Designing a minibinder for the erythroferrone C1q domain

The target is the C1q domain of human erythroferrone.

Target sequence: APRVEAAFLCRLRRDALVERRALHELGVYYLPDAEGAFRRGPGLNLTSGQYRAPVAGFYALAATLHVALGEPPRRGPPRPRDHLRLLICIQSRCQRNASLEAIMGLESSSELFTISVNGVLYLQMGQWTSVFLDNASGCSLTVRSGSHFSAVLLGV

Starting binder sequence: PYNAAARFDALVEAHARSNPSDEEQERFEERVLEALLDMLDELDRAVDRYARRGGRRNARLYARAQRRQIARQRARIEVQLRLVRRRQRR

Predicted starting complex, target first:
Amino acid sequence: APRVEAAFLCRLRRDALVERRALHELGVYYLPDAEGAFRRGPGLNLTSGQYRAPVAGFYALAATLHVALGEPPRRGPPRPRDHLRLLICIQSRCQRNASLEAIMGLESSSELFTISVNGVLYLQMGQWTSVFLDNASGCSLTVRSGSHFSAVLLGV
Amino acid sequence: PYNAAARFDALVEAHARSNPSDEEQERFEERVLEALLDMLDELDRAVDRYARRGGRRNARLYARAQRRQIARQRARIEVQLRLVRRRQRR
């Protein structure tokens, strides 16, 4: 019998502004190939940015964001404690046991940089994941179009 | 060389264009898991750079928490990798 397959790669359609000290759920994606070559199986909602697992199992997930710092205000560079958290969260629950997390300090960052997160999550049928950026800084940020989110169902 | 995130994306793209056999699917899964491990290695190095440059108590706490997350995910990925490799031996 055919193996159950689920995989996708989608890209952020438009730049998204993430305000200072804000947690932002990314949404409004597109598939790079209009004929759907970057999606196998159901569950991806391009508008919400949420991927609903069609079967229970272990999923390999990744997100890569291209981030531009907002223009520096007249007040100088990012502070030592300014950082970003890029997360993939289960059903908007971003605590450690329900998420994948990457952290990046902004003090040494260039004005345009990339941050990635990846790992494996166990998802029950119908649970969804989505990508969050937690801007724990005093600077506004832009997540550039073309940033992407992908997942692959792993076999048993 | 080429970063692991780009390799992961290339694997997904190539997979989406294919009609893999069970054996090809298992090799794809193995390569995906290996790419994830490489991505965690890169993240681990980034966390180390952040912790050293920050120098503050909060930066060290965040780095320690992130290292625990990385270690947890590495363990999960290694389990999955062992399972895929076992299936390939059948």
């Amino acid at each position: 019998a055919p193996r159950v397959e689920a995989a996708f790669l989608c890209r952020l359609r438009r730049d998204a502004l993430v305000e200072r000290r804000a947690l932002h759920e990314l949404g409004v994606y597109y598939l790079p190939d209009a004929e759907g070559a970057f999606r196998r199986g159901p569950g991806l909602n391009l508008t919400s940015g949420q991927y609903r697992a069609p079967v229970a199992g272990f999923y390999a997930l990744a997100a890569t964001l291209h981030v531009a710092l907002g223009e520096p205000p007249r007040r100088g560079p990012p502070r030592p404690r300014d950082h970003l958290r890029l997360l993939i969260c289960i059903q908007s629950r971003c605590q450690r046991n329900a998420s994948l997390e990457a952290i990046m300090g902004l003090e040494s960052s260039s004005e345009l940089f990339t941050i990635s997160v990846n790992g494996v999550l166990y998802l029950q049928m119908g649970q969804w994941t989505s990508v969050f950026l937690d801007n724990a800084s005093g600077c506004s940020l832009t997540v550039r179009s073309g940033s992407h989110f992908s997942a692959v169902l792993l076999g048993v | 060389p080429y970063n692991a995130a780009a390799r992961f994306d290339a694997l997904v793209e190539a997979h989406a264009r294919s009609n893999p056999s069970d054996e090809e699917q298992e090799r794809f899964e193995e390569r995906v898991l290996e790419a994830l491990l490489d991505m965690l290695d890169e993240l681990d190095r980034a966390v180390d750079r952040y912790a050293r440059r920050g120098g503050r108590r909060n930066a060290r706490l965040y780095a320690r928490a992130q290292r625990r997350q990385i270690a947890r995910q590495r363990a999960r990925i290694e389990v999955q990798l062992r399972l895929v490799r076992r299936r390939q031996r059948r």

All structures and binding outcomes here are computational predictions, and none has been measured.

Q: What comes of arginine in place of Phe28 and tyrosine in place of Leu36, both in the binder's helix 2?

A: Computed binding falls far below that of the starting design, our baseline. Phe28 rests on target Val152, and Leu36 on target Ala60 and Asn118. The mutant cannot be placed reliably, so a poor fit of charge or bulk is only a guess.

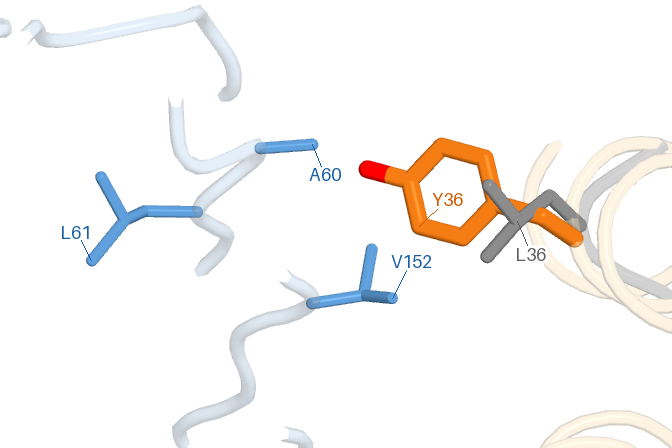
Tyrosine (orange) in place of Leu36 (gray), with target Ala60, Leu61 and Val152 (blue) and the old binder laid onto the new pose. Here and below, any dashes link polar atoms that lie close in one sampled model; the text follows the consensus of the predictions, so the two can differ.

Q: What about tyrosine in place of Asn58 and tryptophan in place of Arg87, in helix 3?

A: The mutant scores below the baseline. Tyr58 gains contacts with target Pro80 and Arg81, but Trp87 loses arginine's hydrogen bond to the backbone of target Val156. A salt bridge to target Arg3 also disappears, and these losses may outweigh the gain.

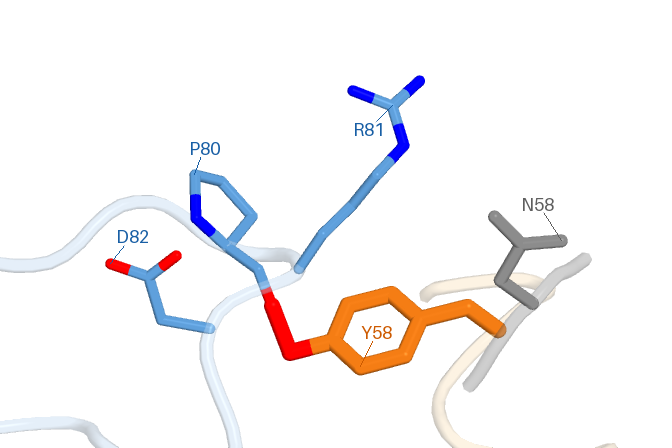
Tyrosine in place of Asn58, with target Pro80, Arg81 and Asp82.

Q: How does the binder fare with glutamate in place of Ala16, histidine in place of Glu29 and glutamate in place of Ala65, one per helix?

A: It is predicted to bind more weakly. Glu16 and Glu65 form salt bridges with target Arg40 and Arg96 respectively, and His29 stays against target Leu154. Glu65 also approaches target Glu101, so repulsion may offset the new pairings.

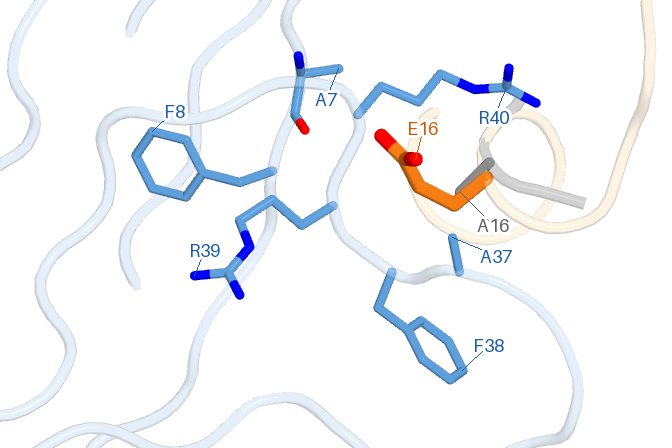
Glutamate in place of Ala16, with target Phe38, Arg39 and Arg40.

Q: What do tyrosine in place of Gln66 and methionine in place of Arg76 do in helix 3?

A: Computed binding goes down. Tyr66 trades target Ala102 for Glu101 and Ile103. Met76 lies against target Phe58 and Val120 but lacks arginine's hydrogen bond to the Val120 backbone, one possible cost.

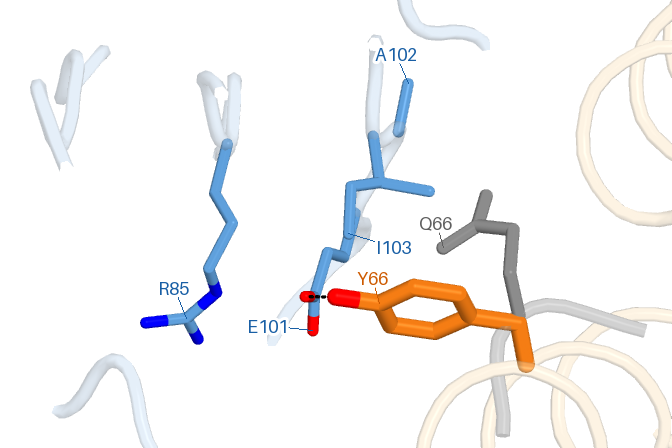
Tyrosine in place of Gln66, with target Glu101, Ala102 and Ile103.

Q: And alanine in place of Phe8 in helix 1, with phenylalanine in place of Ile77 in helix 3?

A: This mutant is far inferior by the score. In the baseline, Phe8 sits on target Ala62 and Ile77 grazes target Val120. With no dependable pose for the mutant, contacts cannot explain the drop.

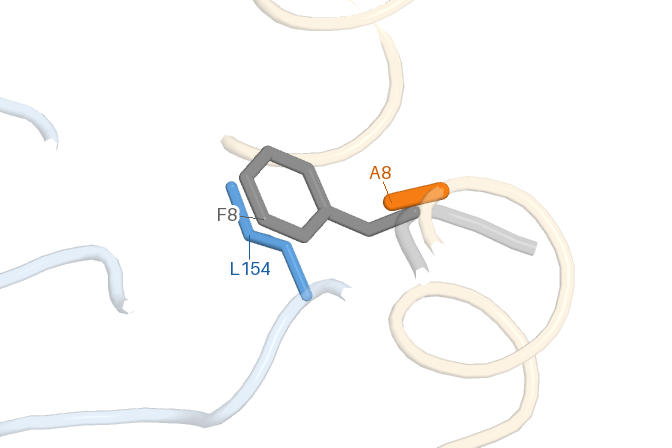
Alanine in place of Phe8, with target Leu154 and the old binder laid onto the new pose.

Q: What follows from valine in place of Glu13 in helix 1 and tyrosine in place of Phe28 in helix 2?

A: Computed binding is about unchanged. Val13 keeps target Phe38 and adds Leu9, while Tyr28 covers target Val152 as phenylalanine does, suggesting that either ring serves.

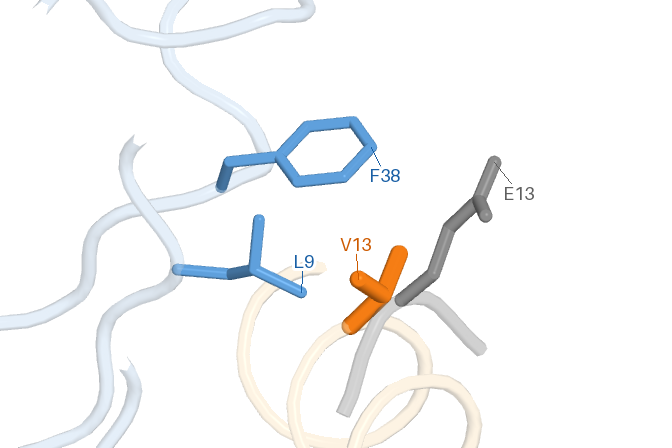
Valine in place of Glu13, with target Leu9 and Phe38.

Q: What about glutamate in place of Ala46 in helix 2 and leucine in place of Gln80 in helix 3?

A: Computed binding goes up greatly, and this mutant becomes the baseline. Glu46 reaches target Met104, where alanine has no lasting contact. Leu80 keeps target Phe58 and exchanges Leu154 for Val120 and Val156. Leucine plausibly suits this hydrophobic patch better than a polar amide, though either swap may contribute.

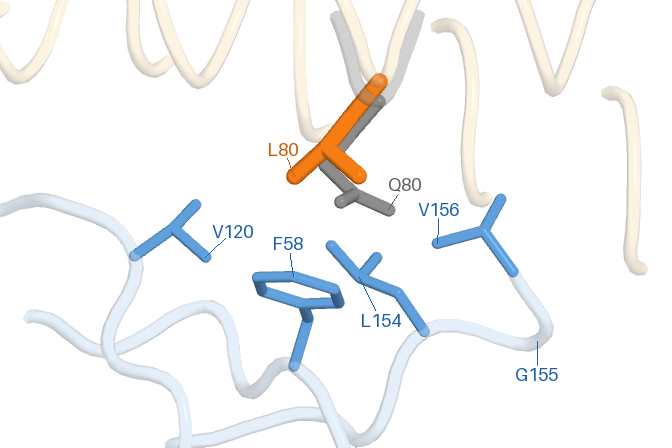
Leucine in place of Gln80, with target Phe58, Val120 and Val156.

Q: What happens with methionine in place of Val47 in helix 2 and glutamine in place of Leu80?

A: The mutant scores below the baseline. Either residue at 47 only brushes target Ile103. Gln80 returns to target Leu154 and gives up Val120 and Val156, so lost hydrophobic packing may be involved.

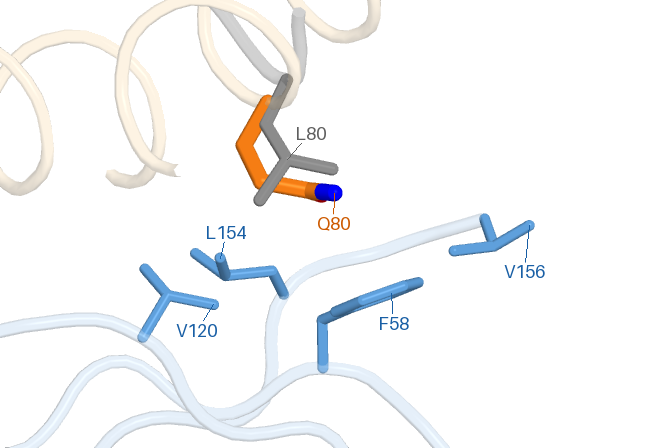
Glutamine in place of Leu80, with target Phe58, Val120, Leu154 and Val156.

Q: How about leucine in place of Phe8, with glycine in place of Asn19 in the loop after helix 1?

A: The binder is predicted to bind far more weakly. Leu8 hardly reaches target Ala62, where the ring rests, and position 19 only skims target Arg40 before and after. Glycine may loosen the loop, but the two effects cannot be separated here.

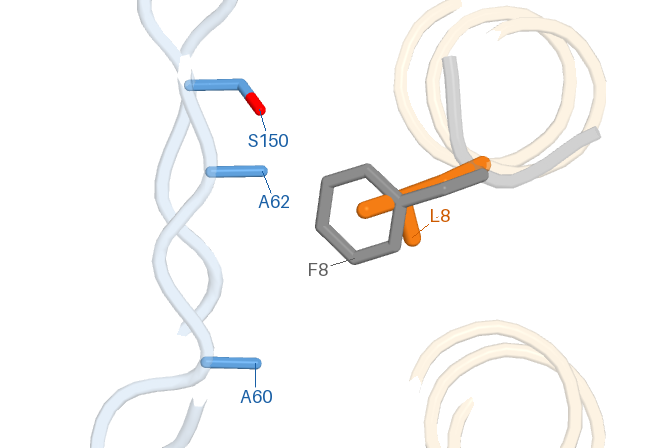
Leucine in place of Phe8, with target Ala60, Ala62 and Ser150.

Q: What do valine in place of Asp9 and glycine in place of Ala16 do in helix 1?

A: The mutant scores above the baseline and replaces it. Val9 loses a hydrogen bond to target His148 but keeps touching it and adds target Leu9, a natural partner for a nonpolar side chain. Gly16 trades contact with target Phe38 for a backbone hydrogen bond to target Arg40. Either could explain the gain.

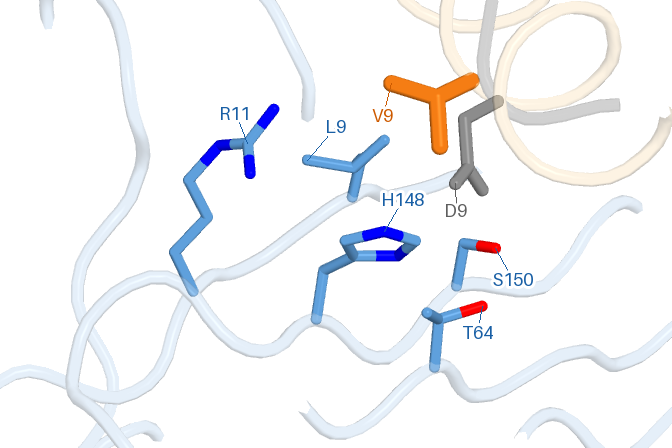
Valine in place of Asp9, with target Leu9 and His148.

Q: What comes of valine in place of Leu33 in helix 2 and valine in place of Leu83 in helix 3?

A: Computed binding goes down slightly. Val33 still meets target Leu154, and Val83 settles closer against target Val156. The binder's Leu80 leaves target Phe58, which may account for the dip.

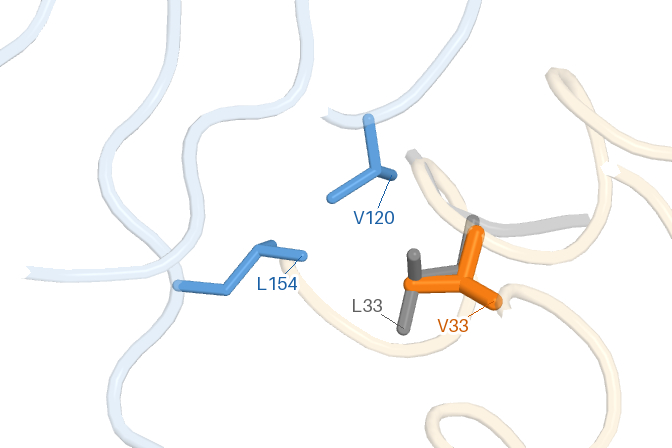
Valine in place of Leu33, with target Val120 and Leu154.

Q: And glutamine in place of Leu43 in helix 2, with glutamate in place of Tyr62 in helix 3?

A: The mutant scores about level with the baseline. Gln43 keeps target Ala102 and adds a hydrogen bond to the Glu101 backbone. Glu62 leaves target His83 and forms salt bridges with target Arg85 and Arg96, perhaps offset by the like charge of nearby Glu101.

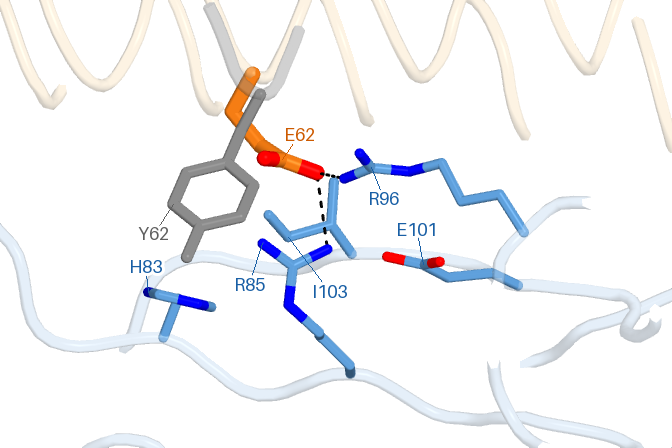
Glutamate in place of Tyr62, with target Arg85, Arg96 and Glu101.

Q: What if leucine in place of Phe8 accompanies glutamine in place of Leu80?

A: Computed binding stays about the same. Leu8 only grazes target Ala62 and Ser150. Gln80 loses target Val156 but this time retains Val120 along with Phe58. Both swaps appear in earlier losing mutants, so their effects may depend on the surrounding sequence.

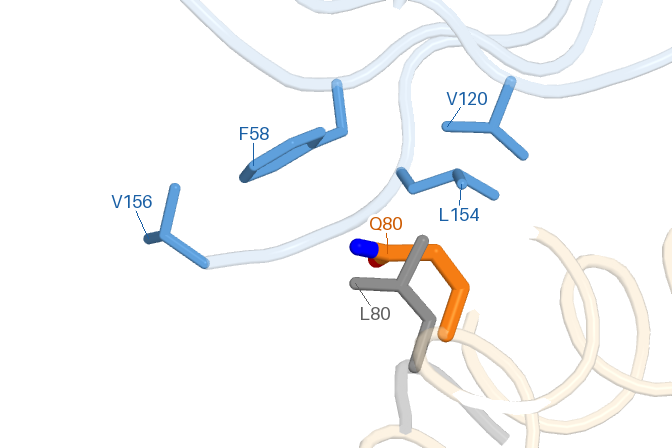
Glutamine in place of Leu80, with target Phe58, Val120, Leu154 and Val156.

Q: How does leucine in place of Phe8 combine with glutamine in place of Leu43?

A: The score again hardly moves. Leu8 loosens contact with target Ala62, while Gln43 bonds to the backbone of target Glu101. This hints that the earlier large drop owes more to Gly19, or to that combination, than to Leu8 alone.

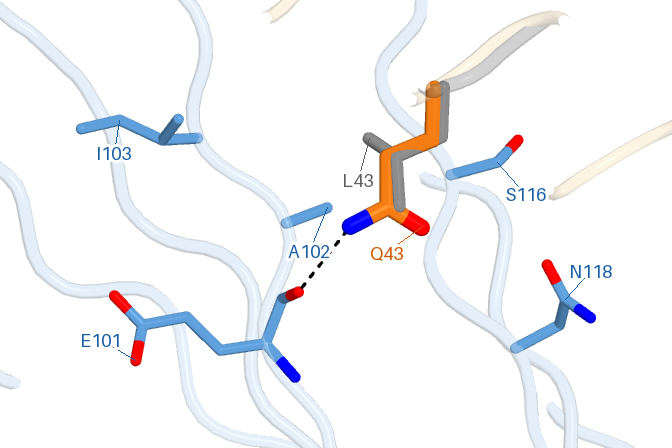
Glutamine in place of Leu43, with target Glu101 and Ala102.

Q: What about phenylalanine in place of Tyr50 in helix 2 and leucine in place of Gln66?

A: The mutant is predicted to bind about as tightly as the baseline. Phe50 loses target Gly105 but keeps His83 and Ile103, suggesting that the hydroxyl is dispensable. Leu66 exchanges a hydrogen bond to the backbone of target Glu101 for contact with Ile103.

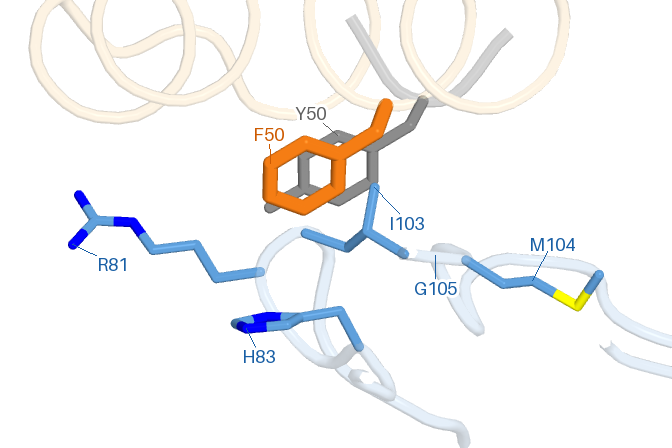
Phenylalanine in place of Tyr50, with target His83, Ile103 and Gly105.

Q: What follows from arginine in place of His15 in helix 1 and glutamate in place of Gln73 in helix 3?

A: Computed binding goes down sharply. Arg15 pairs with target Glu5 but loses a backbone hydrogen bond to target Arg40 and brings positive charge near it and target Arg3. Glu73 loses glutamine's packing on target Leu100 and Gly119 and its hydrogen bond to the Val120 backbone, which a carboxylate could not donate. Both swaps plausibly hurt.

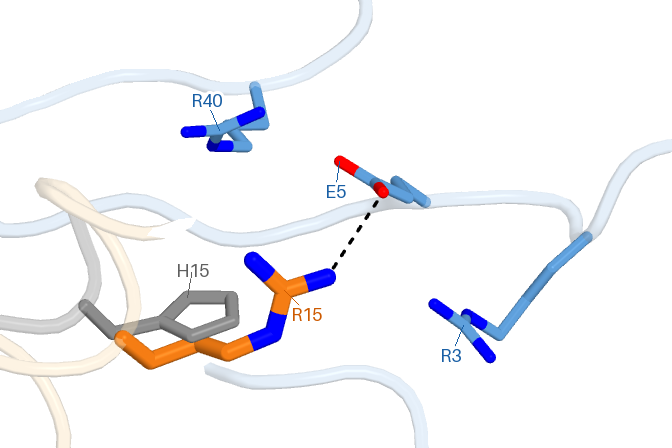
Arginine in place of His15, with target Arg3, Glu5 and Arg40.

Q: What happens when glutamine in place of Leu43 and glutamate in place of Tyr62 are joined by arginine in place of Glu78 in helix 3?

A: The mutant roughly ties the baseline by the score. Gln43 again bonds to the backbone of target Glu101, and Glu62 pairs with target Arg85. Position 78 has no lasting target contact with either charge, which probably explains why the reversal matters little.

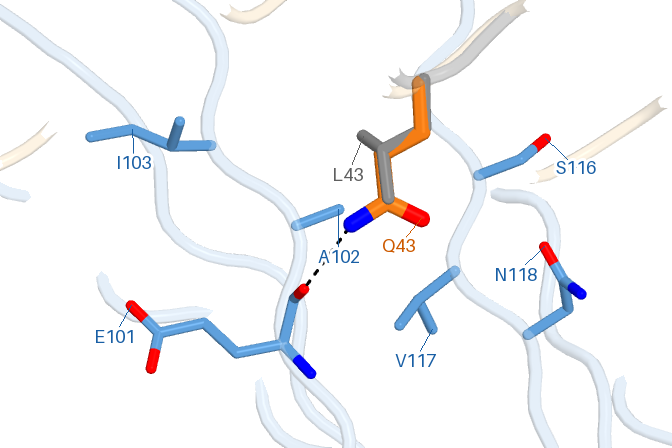
Glutamine in place of Leu43, with target Glu101, Ala102 and Asn118.

Q: How does the binder fare with alanine in place of Arg17 in helix 1 and phenylalanine in place of Gln66?

A: It is inferior by the score. Position 17 only skims target Ala37 either way. Phe66 gains target Ile103 but loses the hydrogen bond to the Glu101 backbone. Leu66 makes the same trade without a drop, so ring bulk or the loss of Arg17 may be responsible.

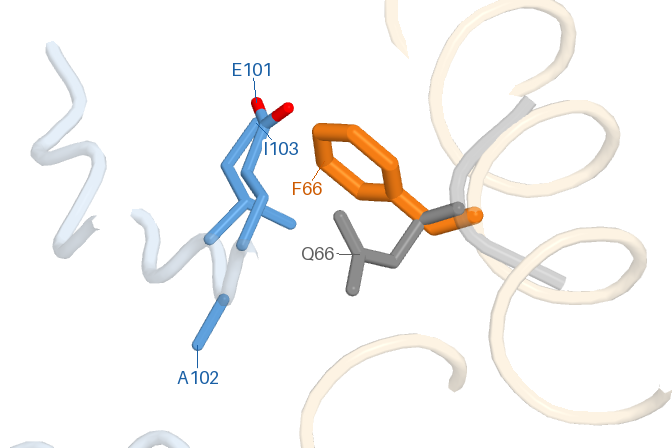
Phenylalanine in place of Gln66, with target Glu101, Ala102 and Ile103.

Q: What about leucine in place of Val12 in helix 1, with histidine in place of Leu36 and glutamate in place of Asp44 in helix 2?

A: The mutant is predicted to bind slightly more tightly and becomes the baseline. Leu12 stays on target Leu9, and position 44 remains without a steady partner. His36 keeps leucine's contacts with target Ala60 and Asn118, adding Gly119 and a side-chain hydrogen bond to Asn118, a possible source of the small gain.

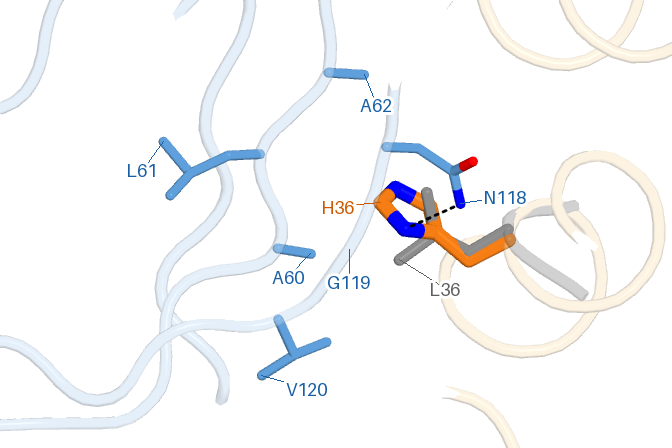
Histidine in place of Leu36, with target Ala60, Asn118 and Gly119.

This mutant is the best design overall and scores far above the start. It carries Val9, Leu12, Gly16, His36, Glu44, Glu46 and Leu80.

Final binder sequence: PYNAAARFVALLEAHGRSNPSDEEQERFEERVLEAHLDMLDELEREVDRYARRGGRRNARLYARAQRRQIARQRARIEVLLRLVRRRQRR

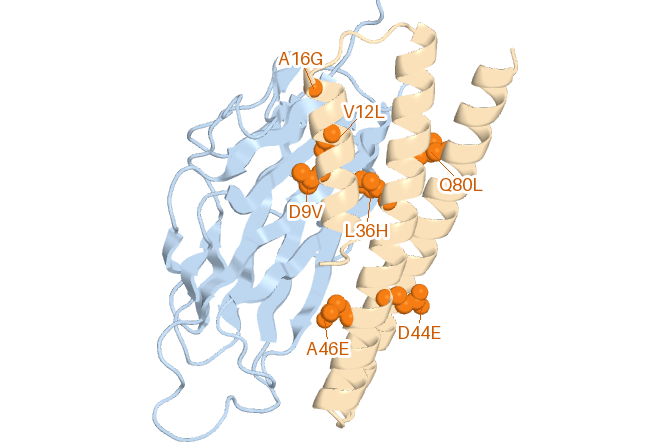
The final complex, with the target pale blue, the binder pale orange and the side chains that differ from the start as orange spheres.

The predictions favor nonpolar side chains over the target's hydrophobic strand residues: binder Leu80 on target Phe58 and Val120, binder Phe8 on target Ala62, and binder Leu12 on target Leu9, with binder Val9 beside target His148. Either phenylalanine or tyrosine appears to serve at binder position 28, on target Val152, and at position 50, on target His83 and Ile103.

They also favor well-placed hydrogen bonds: binder Gln73 and Arg76 to the backbone of target Val120, binder His36 to target Asn118, binder Arg87 to the target's C-terminal backbone, and the binder's backbone at His15, Gly16 and Ser18 to target Arg40.

Since swaps always come in groups, the warnings are tentative. The predictions lean against arginine at binder positions 15 and 28, glutamate at 73, alanine at 8, glycine at 19, and large aromatic rings at 36, 66 and 77. Mutants whose new salt bridges also bring like charges together show no gain in computed binding.